# Reading the interface of a minibinder against a Bacillus tail assembly chaperone

The target is a tail assembly chaperone from Bacillus, or possibly one domain of it. Its site is mostly helical, a patch rich in methionine and leucine bordered by charged side chains.

Target sequence: MFFEIEGKEYELKLTYKAISEINKKYKGGAQEIVSVAMLGDLEIFEDAIYYGLLHTEQGFTREKIQDALEKLMEKQVLTQEYIKKVIQEVITDHFFYQATAQKMKAKMLQKVEKENPDSKEMMEELLA

The binder has 63 residues and meets the site with two helices.

Starting binder: SEIREEGYNYVQSLQKFLLAGANRLLRESEGDEEKSKKAKSLIKFIENIREEMIEDYIEEVLQ

Backbone model:
Amino acid sequence: MFFEIEGKEYELKLTYKAISEINKKYKGGAQEIVSVAMLGDLEIFEDAIYYGLLHTEQGFTREKIQDALEKLMEKQVLTQEYIKKVIQEVITDHFFYQATAQKMKAKMLQKVEKENPDSKEMMEELLA
Amino acid sequence: SEIREEGYNYVQSLQKFLLAGANRLLRESEGDEEKSKKAKSLIKFIENIREEMIEDYIEEVLQ
């Protein structure tokens, strides 16, 4: 998915480096960002945007990200639904977006169904 | 060996992500004994599949 800063659109995409930095900052890693940002915490949502832009190597400041978010608020685009979509498409889908990751998801679901079928629904929720 | 190292890093990150999510589900299941049992069982499952997931990653990359 794309995010507009200063009139240009940039792809939001997590890299290994971005995930490593998230893991250093947050005890729960990327899942902590998912949980807290979905409750409407804009400061953590700013972090999700920041880490999603690291791959561009543009050196975006948090102030520039805040300015972009303020524009979305003024346009009434920065809704709870928008935040949920960004977090899901950027962070959650990172682990399962690539072709290898999709096959790992399928193998994981096969293992949980065989070894722990009662928890399959919960695992499907975590993998969604 | 580089493929195995990639597999280790990917699986460790995924496992951490899944464990954090499963622990959240456990906290949200307070008062529901059946959901709490399922969440605890899921946590144990995630904790114990690391080596299988690494081998699955390697197999998938090498095909």
């Amino acid at each position: 998915m794309f995010f507009e800063i200063e009139g240009k659109e940039y792809e939001l995409k997590l890299t290994y480096k971005a995930i490593s930095e998230i893991n250093k900052k947050y005890k729960g890693g990327a899942q902590e960002i998912v949980s807290v940002a979905m409750l409407g915490d804009l400061e953590i949502f700013e972090d999700a945007i920041y880490y999603g832009l690291l791959h561009t190597e543009q050196g975006f400041t948090r102030e520039k990200i805040q300015d972009a978010l303020e524009k979305l608020m003024e346009k009434q685009v920065l809704t709870q639904e928008y935040i949920k979509k960004v977090i899901q498409e950027v962070i959650t889908d990172h682990f399962f977006y690539q072709a290898t990751a999709q096959k790992m998801k399928a193998k994981m679901l096969q293992k949980v169904e065989k070894e722990n079928p009662d928890s399959k629904e919960m695992m499907e929720e975590l993998l969604a | 060996s580089e493929i195995r190292e990639e597999g280790y890093n990917y699986v460790q990150s995924l496992q951490k992500f899944l464990l954090a999510g499963a622990n959240r589900l456990l906290r949200e299941s307070e008062g529901d004994e059946e959901k709490s049992k399922k969440a605890k069982s899921l946590i144990k499952f995630i904790e114990n599949i690391r080596e299988e997931m690494i081998e699955d990653y390697i197999e998938e990359v090498l095909q």

All structures and binding outcomes here are a model's predictions, and none has been measured. Each step alters the reference, the best design so far, and its swaps carry forward only if it improves on that design. Residues are the binder's unless assigned to the target.

## Step 1: Glu59→Ile

Glu59→Ile leaves predicted binding about the same. This helix 2 glutamate only grazes target Lys107, and isoleucine finds no lasting partner, so little is lost or gained.

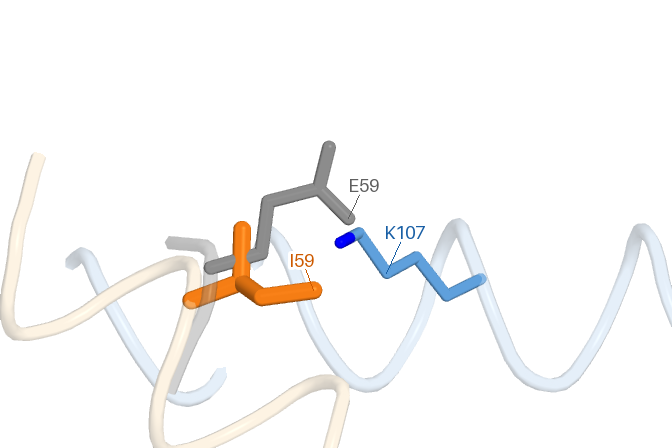
Glu59→Ile beside target Lys107, with the old side chain gray, the new one orange and the target's residues blue. In every panel, a dashed line is a polar contact in that particular model; the text counts only contacts that most of the models share.

## Step 2: Leu18→Ile + Tyr57→Gln + Glu60→Ser

This trio is predicted to bind worse. In the reference, Leu18 on helix 1 rests on target Leu126. On helix 2, Tyr57 covers target Thr100 and Met104, and Glu60 forms salt bridges with target Lys103 and Lys107. The variant cannot be placed reliably; losing both a ring and a charge may matter, but no swap is isolated.

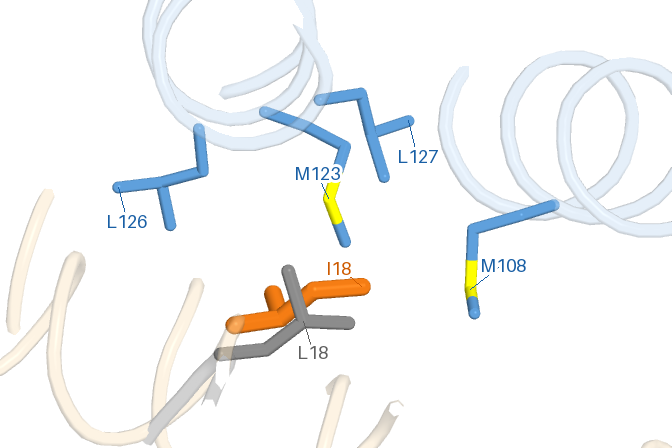
Leu18→Ile overlaid on the earlier pose, with target Met108, Met123, Leu126 and Leu127.

## Step 3: Leu25→Ala

Trimming Leu25 to alanine makes no real difference to predicted binding. This helix 1 position keeps target Met122 but loses target Leu126, and Lys38 stops packing against that methionine. Both lost contacts seem dispensable.

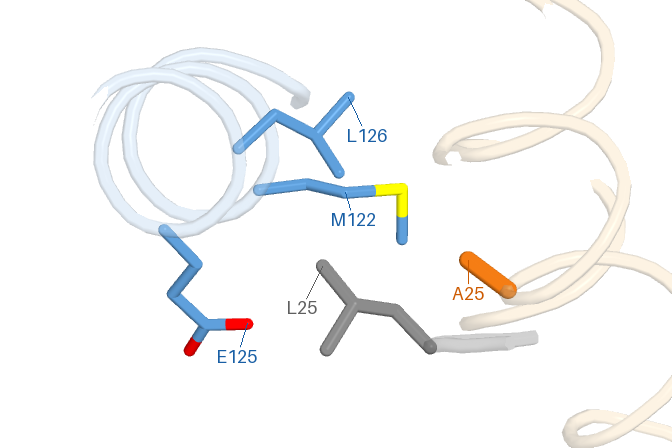
Leu25→Ala with target Met122, Glu125 and Leu126.

## Step 4: Glu59→Asn

With Glu59→Asn, the design is about as likely to bind, by the model. Like isoleucine, asparagine makes no persistent contact, suggesting that this position contributes little.

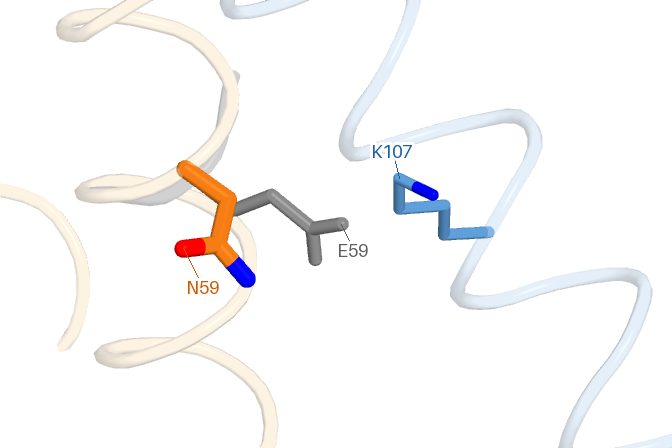
Glu59→Asn near target Lys107.

## Step 5: Arg24→Leu + Ala39→Pro + Leu42→Glu

Together these swaps are predicted to destabilize the complex. In the reference, Arg24 on helix 1 hydrogen-bonds to target Ser35, Ala39 touches target Met122, and Leu42 nestles against target Ser119, Met122 and Met123. No dependable pose emerges for the variant. Proline may distort helix 2, and glutamate would put a charge against nonpolar methionines, though neither can be singled out.

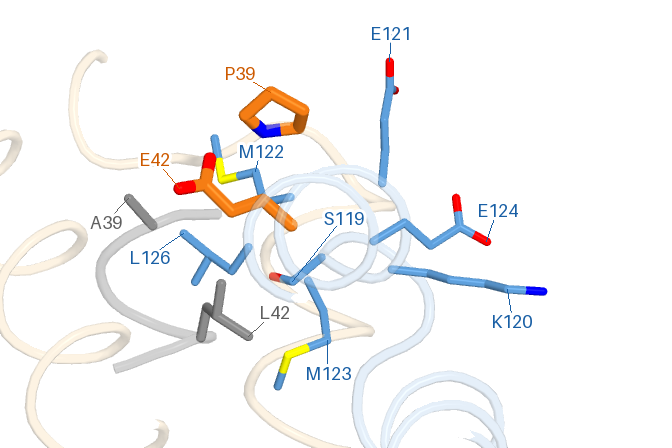
Leu42→Glu + Ala39→Pro overlaid on the earlier pose, near target Ser119, Met122 and Met123.

## Step 6: Tyr10→His + Lys38→Tyr + Glu60→Asn

By the model, this combination is less likely to bind. Tyr10 on helix 1 had hydrogen-bonded to the backbone of target Phe95 and leaned on target Met104, while Lys38 on helix 2 lay against target Asp118 and Met122. Asn60 also lacks the charge for salt bridges. The new pose is too uncertain to show which change matters.

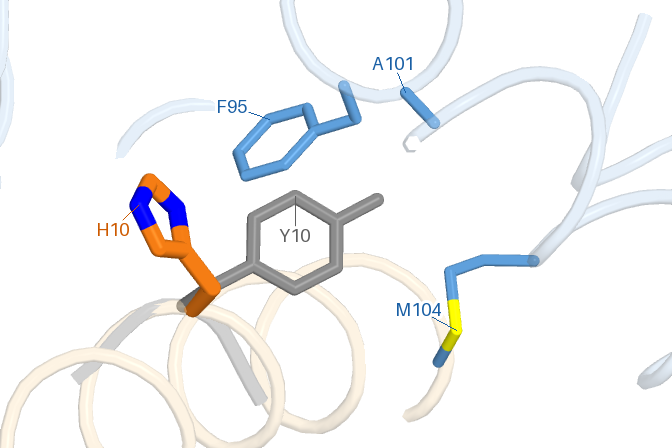
Tyr10→His overlaid on the earlier pose, with target Phe95, Ala101 and Met104.

## Step 7: Ser41→Pro + Phe45→Leu + Asp56→Met

Predicted binding holds level with these helix 2 swaps. Pro41 gives up the hydrogen bonds to target Asn116, Leu45 retains only target Val112 from phenylalanine's broad footprint, and Met56 loses the salt bridge to target Lys111. New packing, of Leu18 on target Met108 and Leu25 on target Glu125, may compensate.

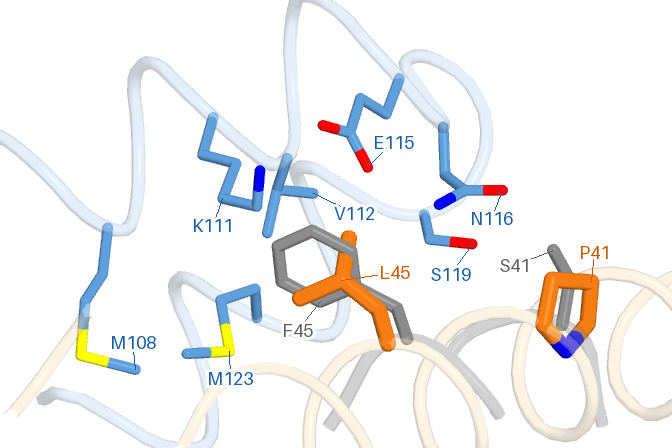
Phe45→Leu + Ser41→Pro with target Met108, Val112, Asn116 and Met123.

## Step 8: Asn9→His

Asn9→His is predicted to bind better and becomes the reference. Asparagine only brushed target Tyr16, whereas histidine lies against target Lys27, a loop residue whose long aliphatic stem plausibly suits a flat ring.

Contacts change along helix 1. Glu5 gains a salt bridge to the same lysine, Tyr10 trades its hydrogen bond to target Phe95 for packing on target Gln31, and Phe17 leaves target Ala30 and gains target Ser35. The benefit may come from this whole rearrangement.

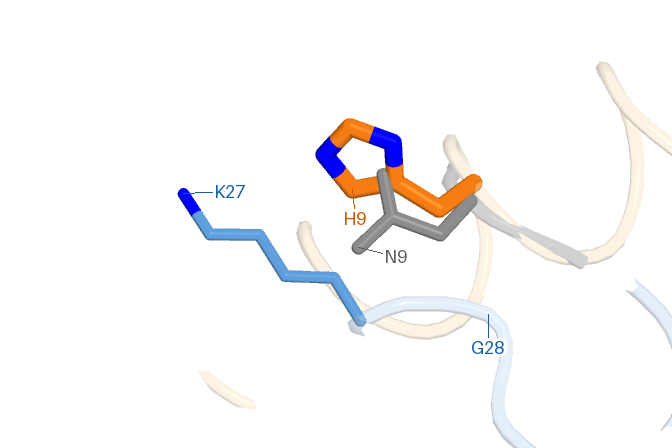
Asn9→His with target Lys27 and Gly28, the old binder overlaid on the new pose.

## Step 9: Ser13→Met + Ile49→Lys + Asp56→Thr

These swaps are predicted to bind worse than the His9 reference. Ser13 on helix 1 sat against target Glu32 and Ser35; methionine instead reaches target Ile19, Ala30 and Phe95 in a shifted pose, and Glu5 and His9 release target Lys27. On helix 2, Lys49 exchanges packing on target Met108 for a salt bridge to target Glu115, while Thr56 loses the bridge to target Lys111. Bulk at position 13 may drive the shift, but the effects are entangled.

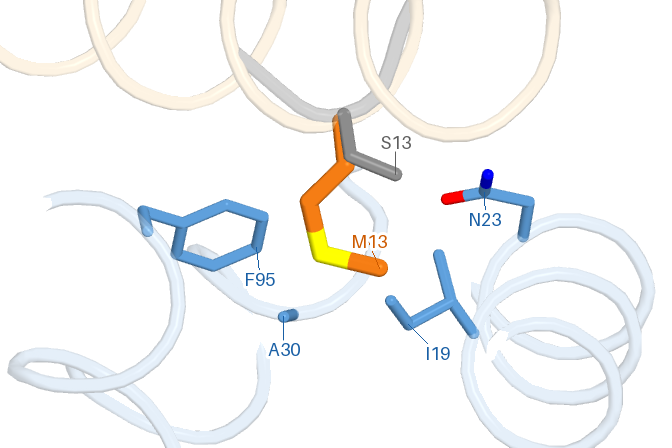
Ser13→Met with target Ile19, Asn23, Ala30 and Phe95, the old binder overlaid on the new pose.

## Step 10: Glu6→Asn

Glu6→Asn is predicted to stabilize the complex, and joins His9 in the reference. Glutamate skimmed target Lys27 and Gly28, while the shorter asparagine settles against the lysine, a helical turn from His9. Fit seems to count for more here than opposite charge.

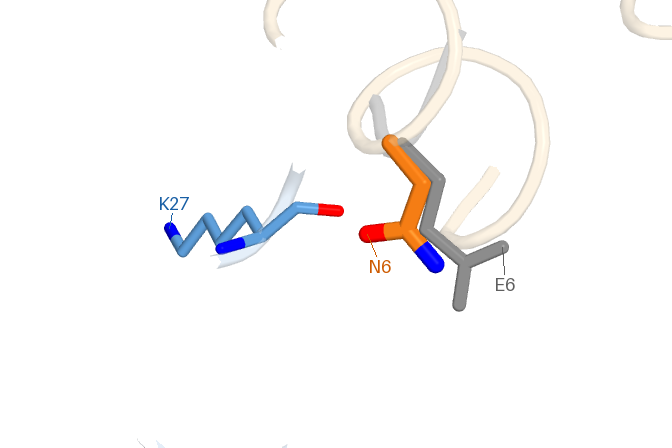
Glu6→Asn beside target Lys27.

## Step 11: Leu14→Met + Lys35→Thr + Glu60→Ile

The model finds this set about as likely to bind as the reference. Met14 on helix 1 firms up a glancing contact with target Met108, and Ile60 keeps target Lys103 while adding target Thr100 and Met104. On helix 2, however, Thr35 and Lys38 draw away from target Met122, so gains and losses may cancel.

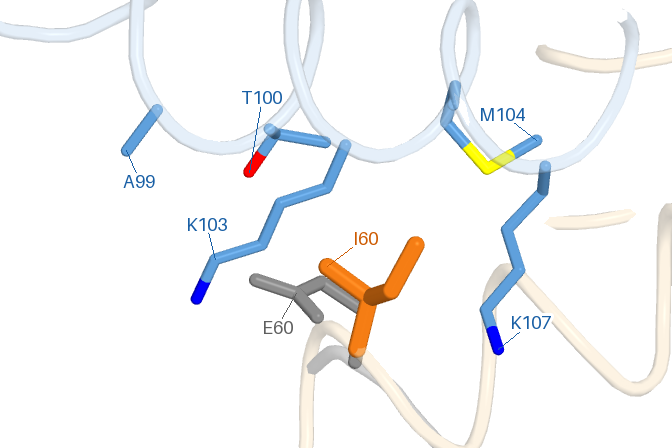
Glu60→Ile with target Thr100, Lys103 and Met104.

## Step 12: Asn6→Trp

Asn6→Trp makes the design less likely to bind, by the model. Despite its size, tryptophan hardly meets target Lys27, where asparagine packed. The indole probably fits poorly beside this loop.

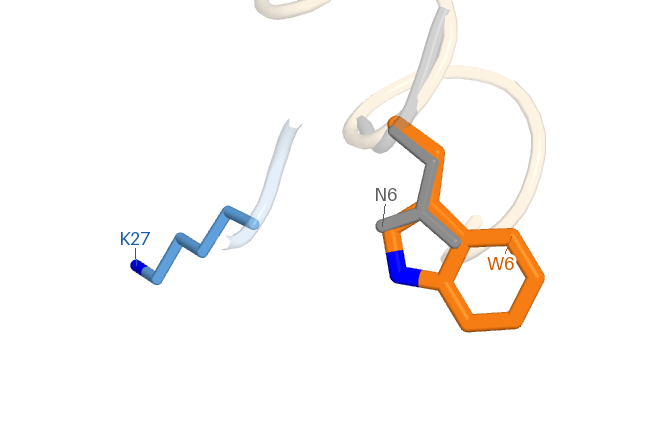
Asn6→Trp beside target Lys27.

## Step 13: Tyr10→Thr + Ser13→His + Ala39→Gln

This variant is predicted to bind far worse. In the reference, Tyr10 spans target Gln31 and Met104, Ser13 sits close against target Gln31 and Glu32, and Ala39 faces target Met122. Shortening the spanning residue while enlarging two small ones could spoil the fit, although there is no trustworthy pose to confirm it.

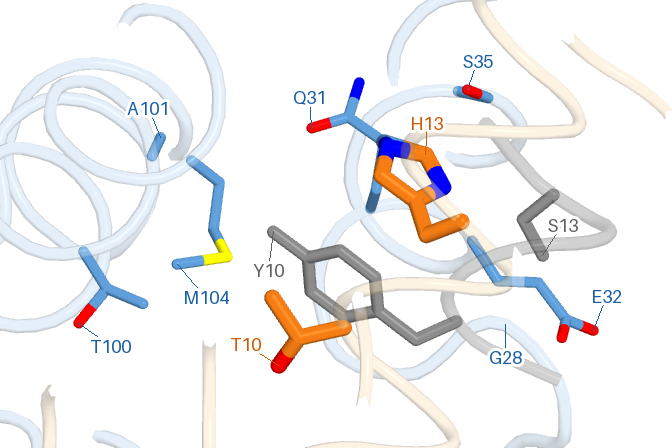
Tyr10→Thr + Ser13→His with target Gln31, Glu32, Ser35 and Met104.

## Step 14: Leu18→Ile

On its own, Leu18→Ile leaves predicted binding essentially unchanged. Isoleucine keeps target Met123 and Leu127 and trades target Leu126 for Met108, while Phe45 loses its methionine contacts. This hints that the other swaps caused the drop in step 2, though the reference has since changed.

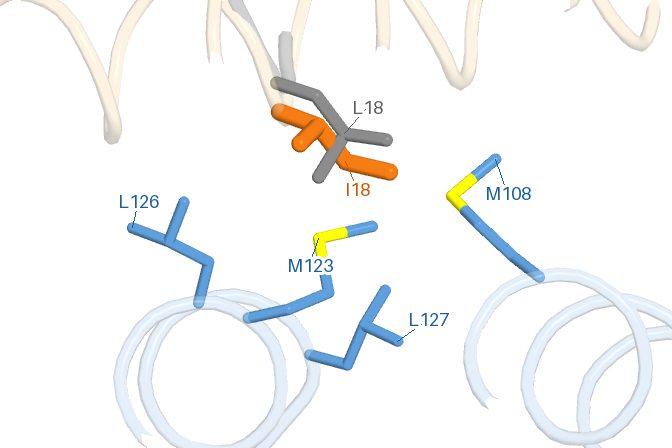
Leu18→Ile with target Met108, Met123, Leu126 and Leu127.

## Step 15: Ser13→Ala + Lys40→Arg + Ile49→Val

These three swaps are predicted to bind better, and all enter the reference. Ala13 preserves serine's packing on target Gln31 and Glu32 and the backbone hydrogen bond with target Ser35. Position 40 on helix 2 has no stable partner before or after, and Val49 keeps target Met108 but loses target Lys111. The contacts do not explain the gain; alanine's preference for helices is one possibility.

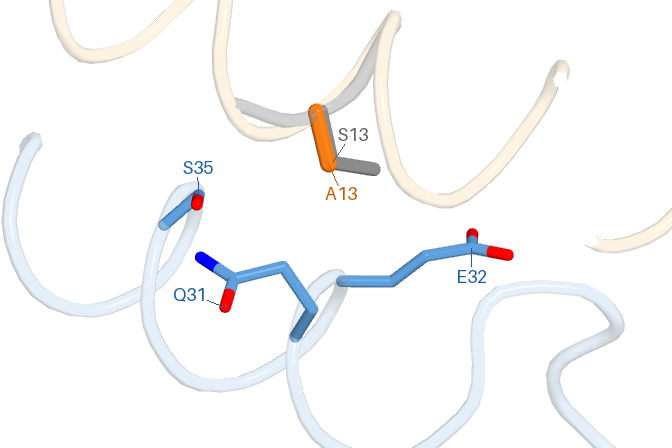
Ser13→Ala with target Gln31, Glu32 and Ser35.

## Step 16: Gly21→Leu

Gly21→Leu has little effect on the complex's predicted stability. Like glycine, this helix 1 leucine only skirts target Leu126. Elsewhere packing is reshuffled, with Leu18 gaining target Met108 as Val49 loses it.

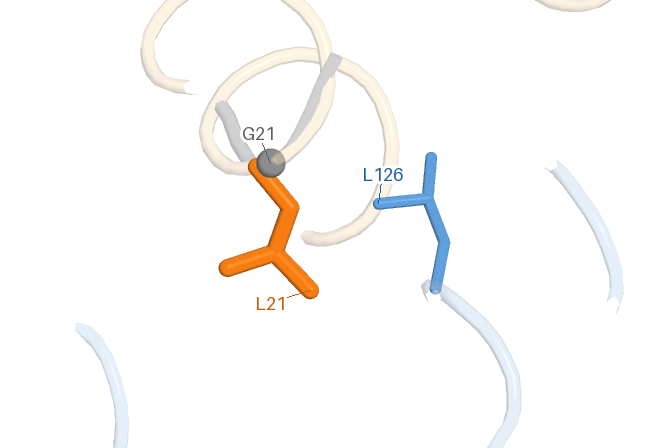
Gly21→Leu near target Leu126.

## Step 17: Asn6→Arg + Arg40→Lys + Glu60→Ile

This combination is predicted to destabilize the complex. Arg6 leaves target Lys27 to hydrogen-bond with target Asn23, and Glu5 also stops packing on the lysine. Lys40 has no steady partner, while Ile60 trades a salt bridge with target Lys103 for wider packing. Since Ile60 was tolerated in step 11, Arg6 is the likelier cause, though it is not tested alone.

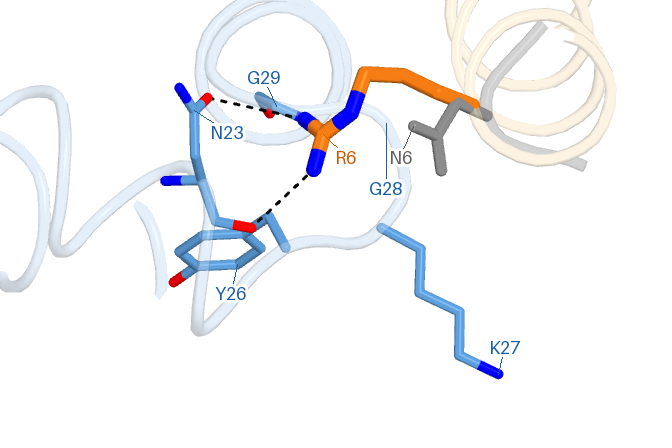
Asn6→Arg with target Asn23, Tyr26 and Lys27.

## Step 18: Phe17→Met

Phe17→Met is predicted to bind about equally well. Methionine stays on target Ser35 but loses target Met38, so the ring appears optional.

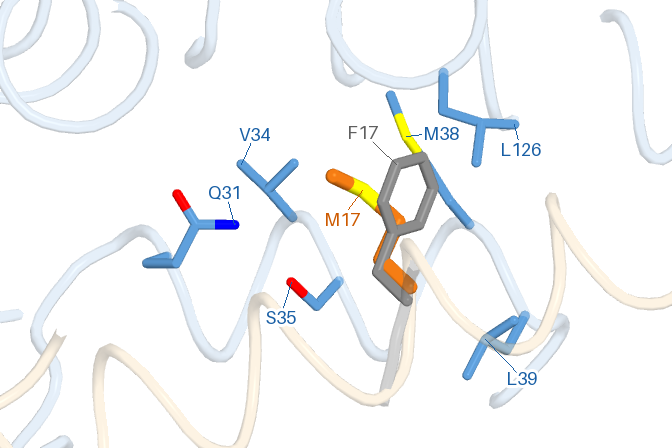
Phe17→Met with target Ser35, Met38 and Leu39.

## Step 19: Tyr57→Lys

With Tyr57→Lys, predicted binding stays much the same. Lysine still lies on target Met104, presumably using its aliphatic stem in place of the ring. Nearby, Glu60 exchanges its salt bridge to target Lys103 for a hydrogen bond to target Thr100.

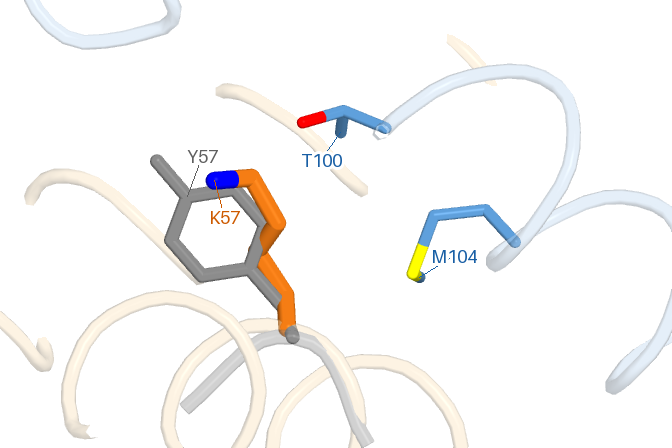
Tyr57→Lys with target Thr100 and Met104.

## The final design: Glu6→Asn + Asn9→His + Ser13→Ala + Lys40→Arg + Ile49→Val

The best design is the reference from step 15. It is predicted to bind far better than the start, with a confidently modelled interface.

Final binder: SEIRENGYHYVQALQKFLLAGANRLLRESEGDEEKSKKARSLIKFIENVREEMIEDYIEEVLQ

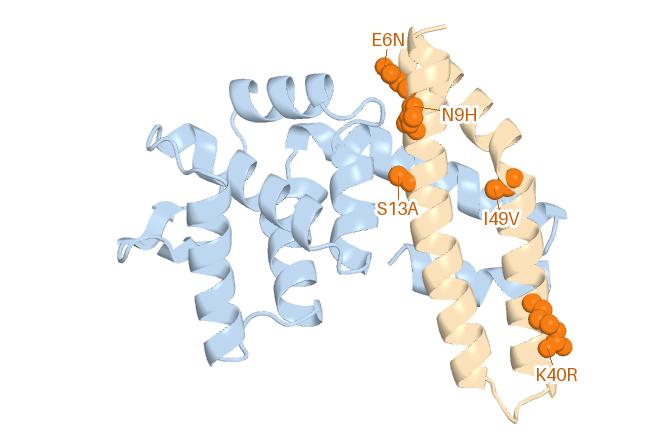
The final complex, with the target pale blue, the binder pale orange and side chains that differ from the start as orange spheres.

## What this target wants

On helix 1, the predictions favor a cluster around target Lys27: Glu5 for a salt bridge, with a compact Asn6 and a His9 ring for packing. The last two are the only gains traced to single swaps. Evidence from combinations favors a large aromatic at position 10, spanning target Gln31 and Met104, and a small residue at position 13.

The modelled core puts nonpolar side chains at positions 18, 39, 42, 45, 46, 49 and 53 against the target's methionine-rich surface, with Asp56 and Glu60 pairing with target lysines at the rim. Positions 17, 18, 21, 25, 57 and 59 tolerate the single swaps tried, without predicted benefit.

The predictions disfavor tryptophan at position 6. Less certainly, since these came in groups, they argue against arginine there, a smaller residue at 10, bulk at 13, proline or glutamine at 39, and charge at 42 or 49.